# Redesigning a nanobody against a FeoA domain-containing protein

The target, a FeoA domain-containing protein from Bacteroidota: MKSAAQLKKRESSIIDSLPEGPLCVKLMEMGCLPGEPIRLLYRAPLGDPLCFEVSGYTLILRKSEAAQIRLVE

The starting nanobody, numbered sequentially like the target: QVQLVESGGGLAQAGGSLRLSCAASGRTSGIYAMAWFRQPPGKEREFVAAGRWSGGSTYYADSVKGRFTISRDNAKNTVYLQMNSLKPEDTAVYYCAALYRDYSRPRPFELYWGQGTQVTVSS

A model of the two together, with the target as the first chain:
């Protein structure tokens, strides 16, 4: 299963599912929802954190958080 | 702003069914998606189901797939959660949530929450 942490620079996909627990609510409040497109804009030089675009909104996630967002292929 | 009012909670037997309703009012044109969450006794609030307000894809937590169905009545601005094959572990306060989207804001997304409705499933 591909996660948001595995996206390549400028690669887009569709969010399939979110993790359970408090991170789910945090992600939804940032506009992450199943069915939303998500695109990796860049990675910090050490590979963490990652900067994404979701519906025109920029968000920064730790790699461990992004790894919990499952994508539709 | 958006107001959400849940109803339909109550007491059910294991194997039974309940239908929860969430009526949305106010600036409903800004609602992007609707979701159901639940908070079991002594546990964190957990995701149950979600769907786009415009009638797109639906998504379910693994623990409820095949048993629960989220749906919407466009004419009534109401979202439903049909809960079948209920189990004691489904006992929780169920919350409706609306993901509001307004790109005129610096932070364009906001979640609005209902008051919650208690669901109790006995054996």
């Amino acid at each position: 299963m591909k996660s948001a942490a595995q996206l390549k620079k400028r690669e887009s996909s569709i969010i399939d599912s979110l993790p359970e627990g408090p991170l789910c609510v945090k992600l939804m409040e940032m506009g992450c929802l199943p069915g939303e497109p998500i695109r990796l804009l860049y990675r910090a030089p050490l590979g963490d954190p990652l900067c994404f675009e979701v519906s025109g909104y920029t968000l920064i996630l730790r790699k461990s958080e992004a790894a919990q967002i499952r994508l539709v292929e | 702003q958006v107001q959400l009012v849940e109803s339909g909670g109550g007491l059910a037997q294991a194997g039974g069914s309940l239908r929860l309703s969430c009526a949305a009012s106010g600036r409903t044109s800004g609602i992007y998606a609707m979701a159901w969450f639940r908070q079991p006794p002594g546990k964190e609030r957990e995701f149950v189901a979600a769907g786009r307000w415009s009638g797109g894809s639906t998504y379910y937590a693994d623990s409820v797939k095949g048993r629960f169905t989220i749906s919407r009545d466009n004419a009534k601005n109401t979202v439903y959660l049909q809960m079948n094959s209920l189990k004691p572990e489904d006992t929780a306060v169920y919350y409706c949530a609306a993901l509001y989207r307004d790109y005129s804001r610096p932070r364009p997304f906001e979640l609005y929450w209902g008051q919650g409705t208690q669901v109790t499933v006995s054996s």

Every structure and binding outcome here came from computational prediction, and none was measured in the laboratory.

## Round 1: R52G+R107V+L111W

We began with R52G+R107V+L111W, which was predicted to weaken binding. In the starting nanobody, Arg52 in CDR2 formed a salt bridge with the target's Glu36, while in CDR3, Arg107 grazed target Tyr57 and Leu111 leaned on target Glu29. The variant could not be placed reliably. Glycine cannot make that salt bridge, but any of the changes might have been responsible.

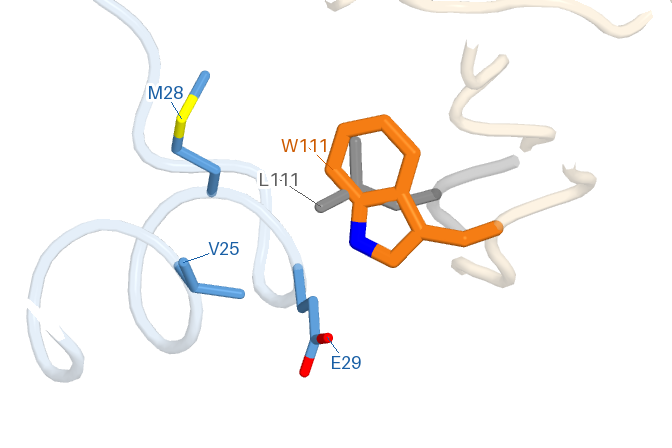
L111W beside target Val25, Met28 and Glu29, with the old side chain gray, the new one orange and the target's residues blue. Dashes in these pictures mark polar contacts in a single prediction; the description keeps to bonds found in a majority of the models.

## Round 2: Y103L

Y103L, in CDR3, left predicted binding about the same. The tyrosine had hydrogen-bonded to the backbone of target Ser55, whereas leucine found no lasting partner. Elsewhere, binder Phe109 gained packing against target Glu29 and Tyr57, and binder Glu46 came near the similarly charged target Glu20. The hydrogen bond seemed dispensable, and we stayed with the starting sequence.

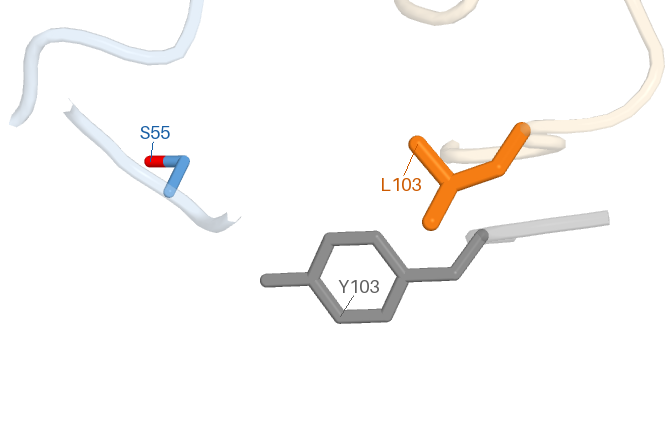
Y103L and the target's Ser55.

## Round 3: Y59I

Next came Y59I, in CDR2, which was expected to hurt. Tyr59 had rested against the target's Pro34, and with isoleucine the binding position became uncertain. Aromatic rings stack well against proline, so a branched aliphatic side chain was plausibly a poor substitute for that flat face.

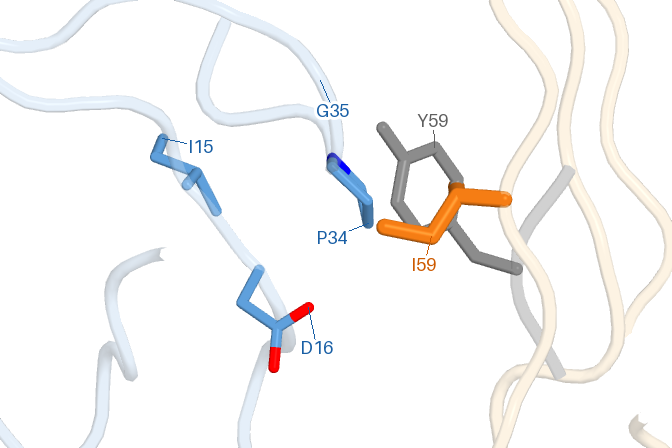
Y59I with target Ile15, Asp16, Pro34 and Gly35.

## Round 4: R52I+R107G+F109Y

R52I+R107G+F109Y was a much poorer predicted binder. It removed the charge that paired with target Glu36, stripped away the side chain that brushed target Tyr57, and added a hydroxyl to the CDR3 ring lying over target Met30 and Gly31. No dependable arrangement emerged, so we could not apportion the damage.

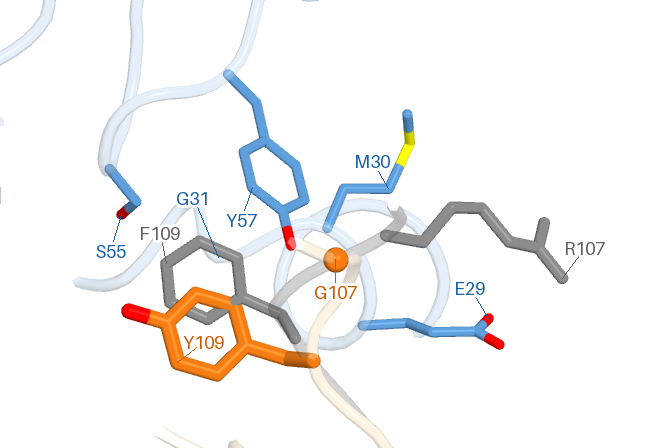
F109Y and R107G near target Glu29, Met30, Gly31 and Tyr57.

## Round 5: F109P

F109P was predicted to destabilize the complex. Phenylalanine had covered the target's Met30 and Gly31, and the proline variant had no well-defined placement. Proline offers less surface, restricts the backbone and lacks an amide hydrogen, any of which could have unsettled this stretch of CDR3.

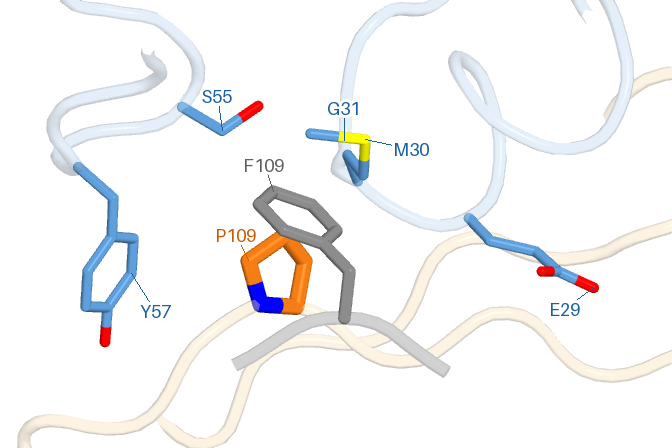
F109P beside target Glu29, Met30 and Gly31.

## Round 6: L111M

With L111M, binding was predicted to strengthen. Leucine had packed only against target Glu29. Methionine also reached Val25 and Met28 on the target's helix, and made a backbone hydrogen bond with Glu29. Binder Leu99 and Arg107 closed in on that glutamate too, the arginine forming a salt bridge. A flexible, unbranched side chain probably followed the helix surface more closely. This became the working design.

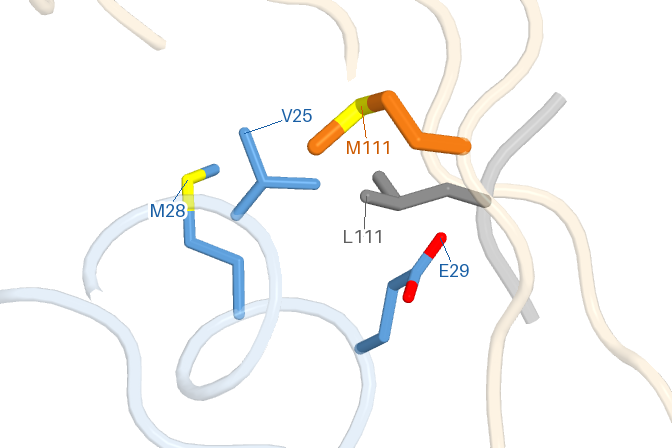
L111M with target Val25, Met28 and Glu29.

## Round 7: E110Y

E110Y, one position earlier in CDR3, was expected to hurt. Both side chains merely skimmed target Glu29, so the differences lay with their neighbors. Binder Arg107 lost its packing against Glu29, and Pro108 let go of target Glu29 and Met30, although Phe109 gained target Tyr57. The bulky ring may have disturbed the loop, so we kept the glutamate.

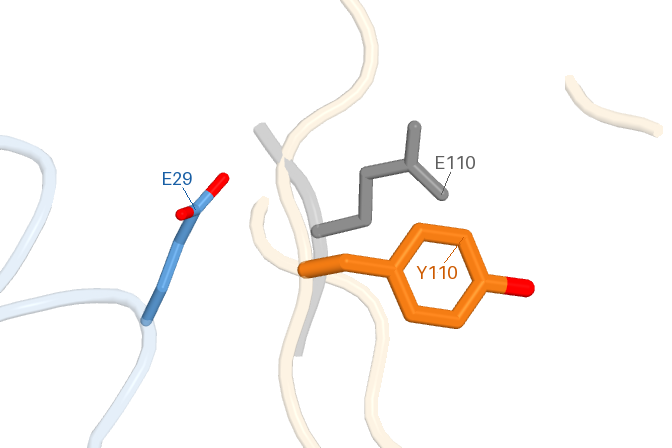
E110Y and the target's Glu29.

## Round 8: Y32F

In CDR1, Y32F was predicted neither to strengthen nor to weaken binding appreciably. Removing the hydroxyl cost a hydrogen bond to target Glu36, while the ring stayed against target Leu33. That bond apparently contributed little, perhaps because water could replace it. The working design retained tyrosine.

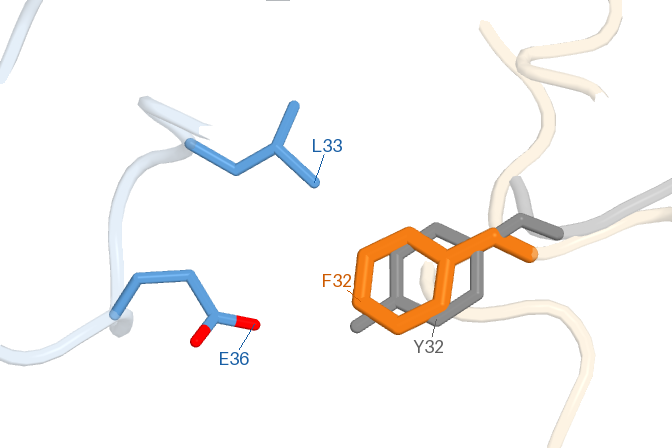
Y32F beside target Leu33 and Glu36.

## Round 9: L99V+R107H+E110N

The CDR3 combination L99V+R107H+E110N gave a poorer predicted binder. Leu99 had spanned the target's Met28, Glu29 and Leu33, but the shorter valine hardly reached Met28. Histidine lost the arginine's salt bridge to Glu29, and asparagine remained peripheral. Binder Pro108 also lost packing, and Phe109 traded its backbone bond with Glu29 for contact with target Met30 and Tyr57. A looser hold around Glu29 was a likely explanation, though no change was isolated.

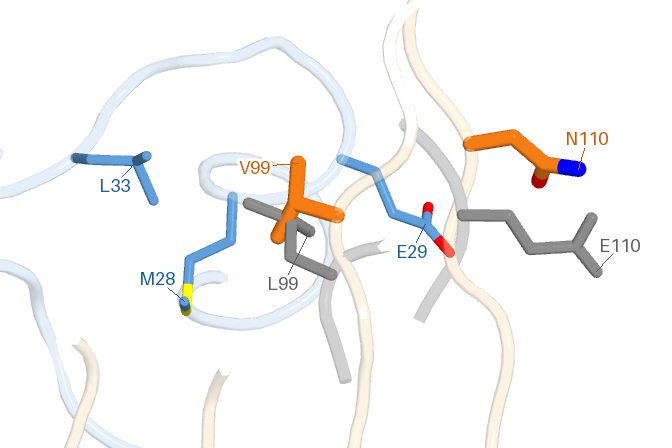
L99V and E110N with target Met28, Glu29 and Leu33.

## Round 10: F109Y

On its own, F109Y made no real difference to the predicted stability of the complex. Tyrosine kept the backbone-to-backbone hydrogen bond with target Glu29 and the packing against Glu29 and Gly31. Either ring seemed to serve, which hinted that the arginine replacements had caused the trouble in round 4. We kept phenylalanine.

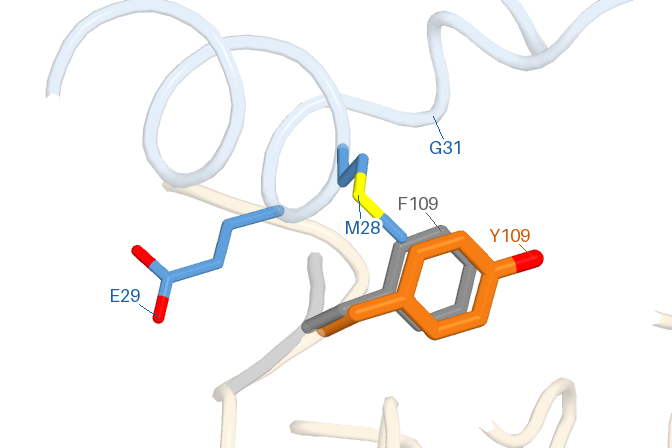
F109Y near target Met28, Glu29 and Gly31.

## Round 11: A35D+R52T+P108L

A35D+R52T+P108L was predicted to destabilize the complex severely, and no trustworthy binding position was found. Aspartate introduced a charge in CDR1 where alanine had just touched the nonpolar target Met28. Threonine could not supply the salt bridge to target Glu36. Leucine replaced a rigid CDR3 proline nestled against target Glu29, Met30 and Tyr57. Each was a plausible liability.

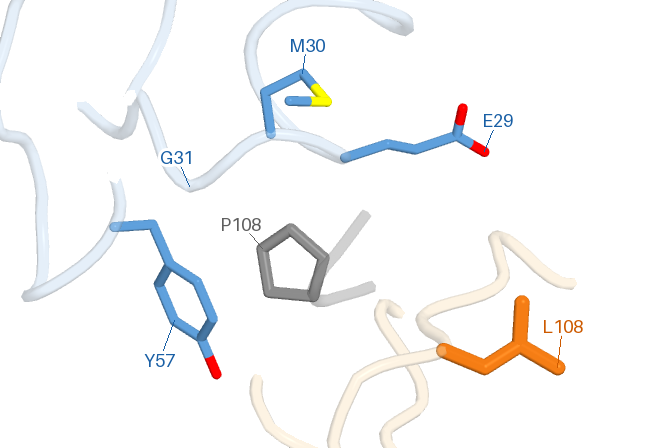
P108L, with the variant laid onto the earlier design's pose, beside target Glu29, Met30, Gly31 and Tyr57.

## Round 12: Y59I

Y59I, now alongside binder Met111, was predicted to weaken binding. This time we could see the contacts. Tyrosine had packed against target Pro34 and Gly35 and hydrogen-bonded to the backbone of Pro34, whereas isoleucine kept only the proline packing. Together with round 3, this suggested that greasiness alone could not replace the aromatic side chain.

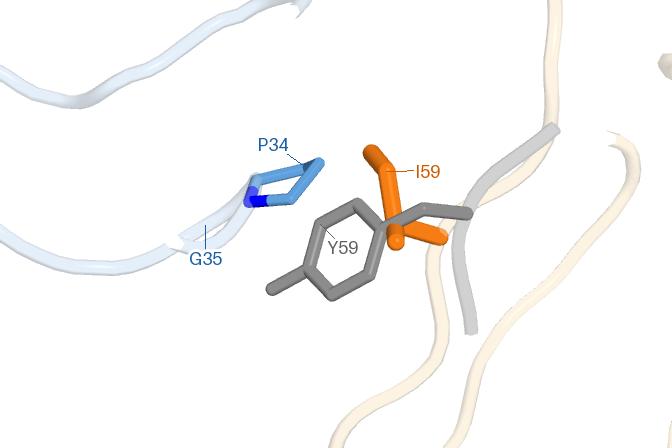
Y59I with target Pro34 and Gly35.

## Round 13: A33L

A33L, in CDR1, was predicted to stabilize the complex greatly. Alanine had made no consistent contact, and leucine only lightly touched the target's Met28 and Leu33. More happened in the binder's framework: Glu44 settled against target Pro22, and Phe47 gained packing and a backbone-to-backbone hydrogen bond with target Glu20. Binder Tyr32 lost its bond to target Glu36.

The leucine's own contacts hardly explained so large an effect. It may have filled a gap and seated the whole nanobody better. We carried it into the working design.

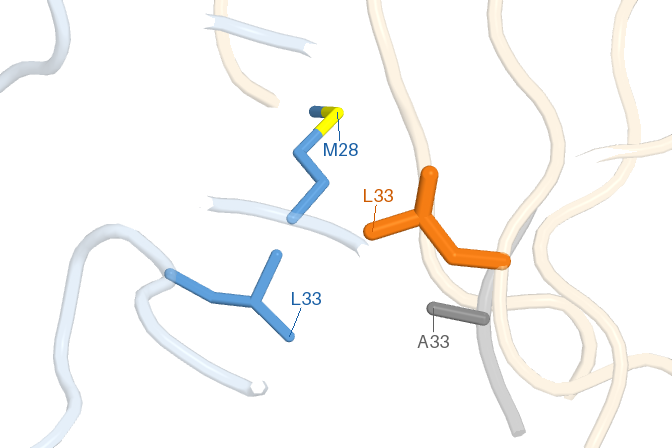
A33L beside the target's Met28 and Leu33.

## Round 14: E110S

E110S was expected neither to help nor to hurt. Serine, like glutamate, made only glancing contact with target Glu29, so removing a negative charge near that acidic residue brought no evident benefit. The position seemed to tolerate a small polar side chain better than the tyrosine of round 7. The working design stayed as it was.

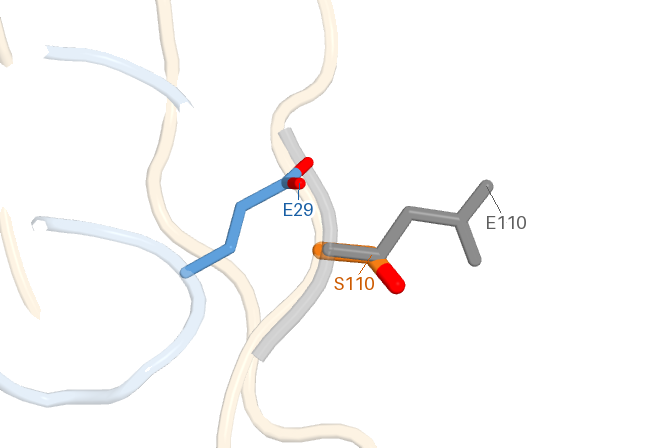
E110S and the target's Glu29.

## Round 15: R52H+R107Y+P108V

For R52H+R107Y+P108V, predicted binding was far weaker, and the nanobody could not be docked with any certainty. Histidine, shorter and mostly uncharged, was an unlikely stand-in for the arginine paired with target Glu36. Binder Arg107 had only skirted target Glu29, Met30 and Tyr57 in this working design, but Pro108 had fitted against them. Losing the salt bridge, the proline's shape or both might have been to blame.

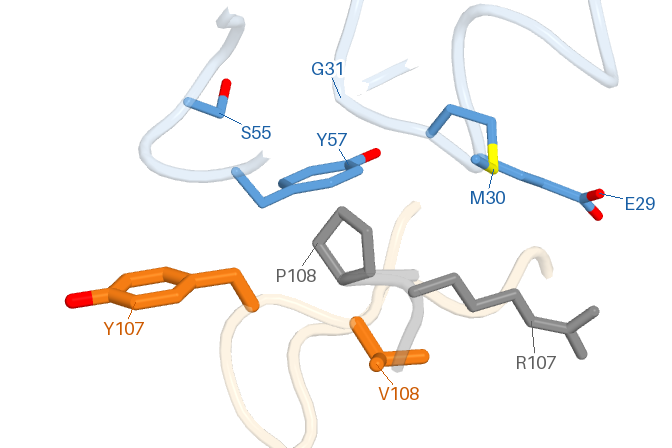
P108V and R107Y with target Glu29, Met30 and Tyr57.

## Round 16: Y59F+P106F+E110S

Y59F+P106F+E110S was a better predicted binder. Phe59 gave up the hydrogen bond to target Pro34 but kept a ring against it, suggesting that the ring was what isoleucine had lacked. In CDR3, Phe106 brushed target Met30 as well as the Tyr57 that proline had grazed, and Ser110 stayed marginal.

Elsewhere, binder Leu33 packed against target Leu33, binder Phe37 against target Met28, and binder Ser104 gained a backbone hydrogen bond to target Tyr57. E110S alone had been neutral, but we could not separate the contributions. All three changes entered the working design.

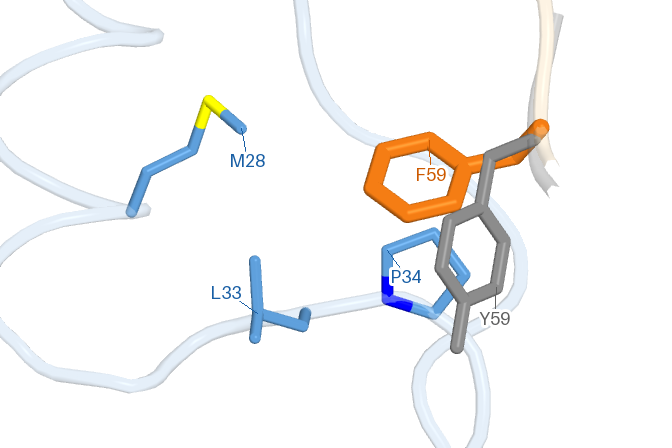
Y59F with target Met28, Leu33 and Pro34.

## Round 17: F59Y+R107G+M111L

F59Y+R107G+M111L was expected to hurt badly. The restored tyrosine still sat against target Pro34. Glycine, however, surrendered the packing and salt bridge with target Glu29. Leucine kept target Val25 and the backbone bond to Glu29, but lost methionine's packing against Met28 and Glu29. Binder Pro108 also left Glu29, and Ser104 lost its bond to target Tyr57. Consistent with round 6, the CDR3 changes seemed the likelier cause, and we kept none of the set.

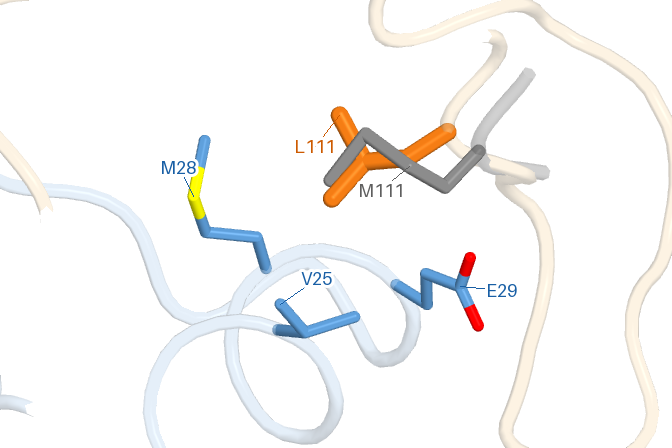
M111L beside target Val25, Met28 and Glu29.

## Round 18: L99W+F109W+S110V

L99W+F109W+S110V was predicted to weaken binding sharply. The nanobody shifted on the target. Trp99 hydrogen-bonded to the backbone of target Met28 and packed against Met28 and Leu33, but no longer against Glu29. Trp109 spread to target Met30, Ser55 and Tyr57 while losing the backbone bond to Glu29, and Val110 had no regular partner.

Despite new contacts from binder Arg52 and Phe47, the latter lost its backbone bond to target Glu20, and binder Leu33 and Phe37 lost packing. The tryptophans may have been too large for the earlier fit.

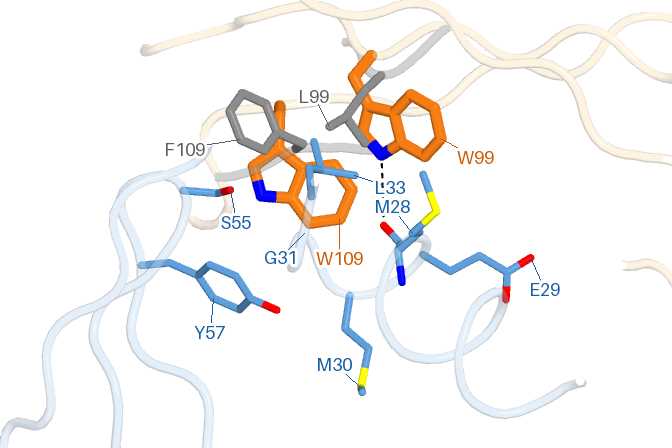
F109W and L99W, with the old binder laid onto the new pose, near target Met28, Glu29, Leu33 and Tyr57.

## The overall best design

The design from round 16 finished on top, carrying A33L+Y59F+P106F+E110S+L111M. It was a far better predicted binder than the start, with a confidently modelled interface.

Its sequence: QVQLVESGGGLAQAGGSLRLSCAASGRTSGIYLMAWFRQPPGKEREFVAAGRWSGGSTFYADSVKGRFTISRDNAKNTVYLQMNSLKPEDTAVYYCAALYRDYSRFRPFSMYWGQGTQVTVSS

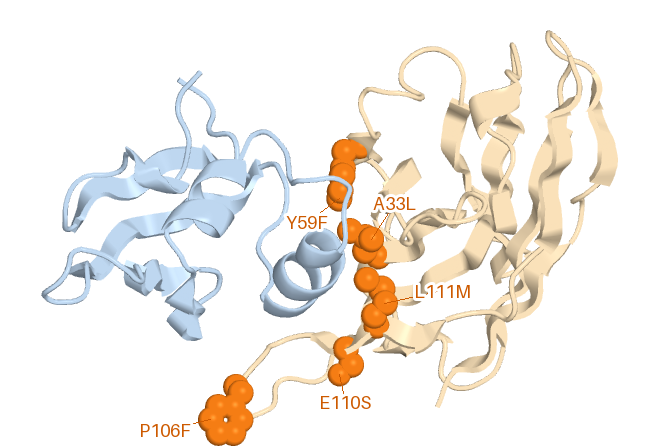
The whole final complex, with the target pale blue, the binder pale orange and side chains that differ from the start as orange spheres.

## What this target wants from a binder

The predictions favored close nonpolar coverage of the target's Val25, Met28 and Leu33. On the binder, that meant methionine at 111 and leucine at 33, each supported by a single change, together with Leu99. Framework Phe37, Phe47 and Trp113 extended the interface over target Glu20, Cys24, Val25 and Met28.

Target Glu29 was the focus of CDR3, with backbone hydrogen bonds from binder positions 109 and 111, packing from Pro108 and a salt bridge from Arg107. Binder Arg52 paired with target Glu36. Every variant lacking either arginine or Pro108 was a poorer predicted binder, although those changes were only tested in combinations.

The predictions also favored phenylalanine or tyrosine at binder position 59, against target Pro34, and at 109, against target Glu29 and Gly31. The hydrogen bonds from binder Tyr32 and Tyr103 appeared optional, and position 110 accepted glutamate or serine. They argued against isoleucine at 59, proline at 109 and tyrosine at 110 and, less directly, against shrinking Leu99 or crowding 99 and 109 with tryptophans.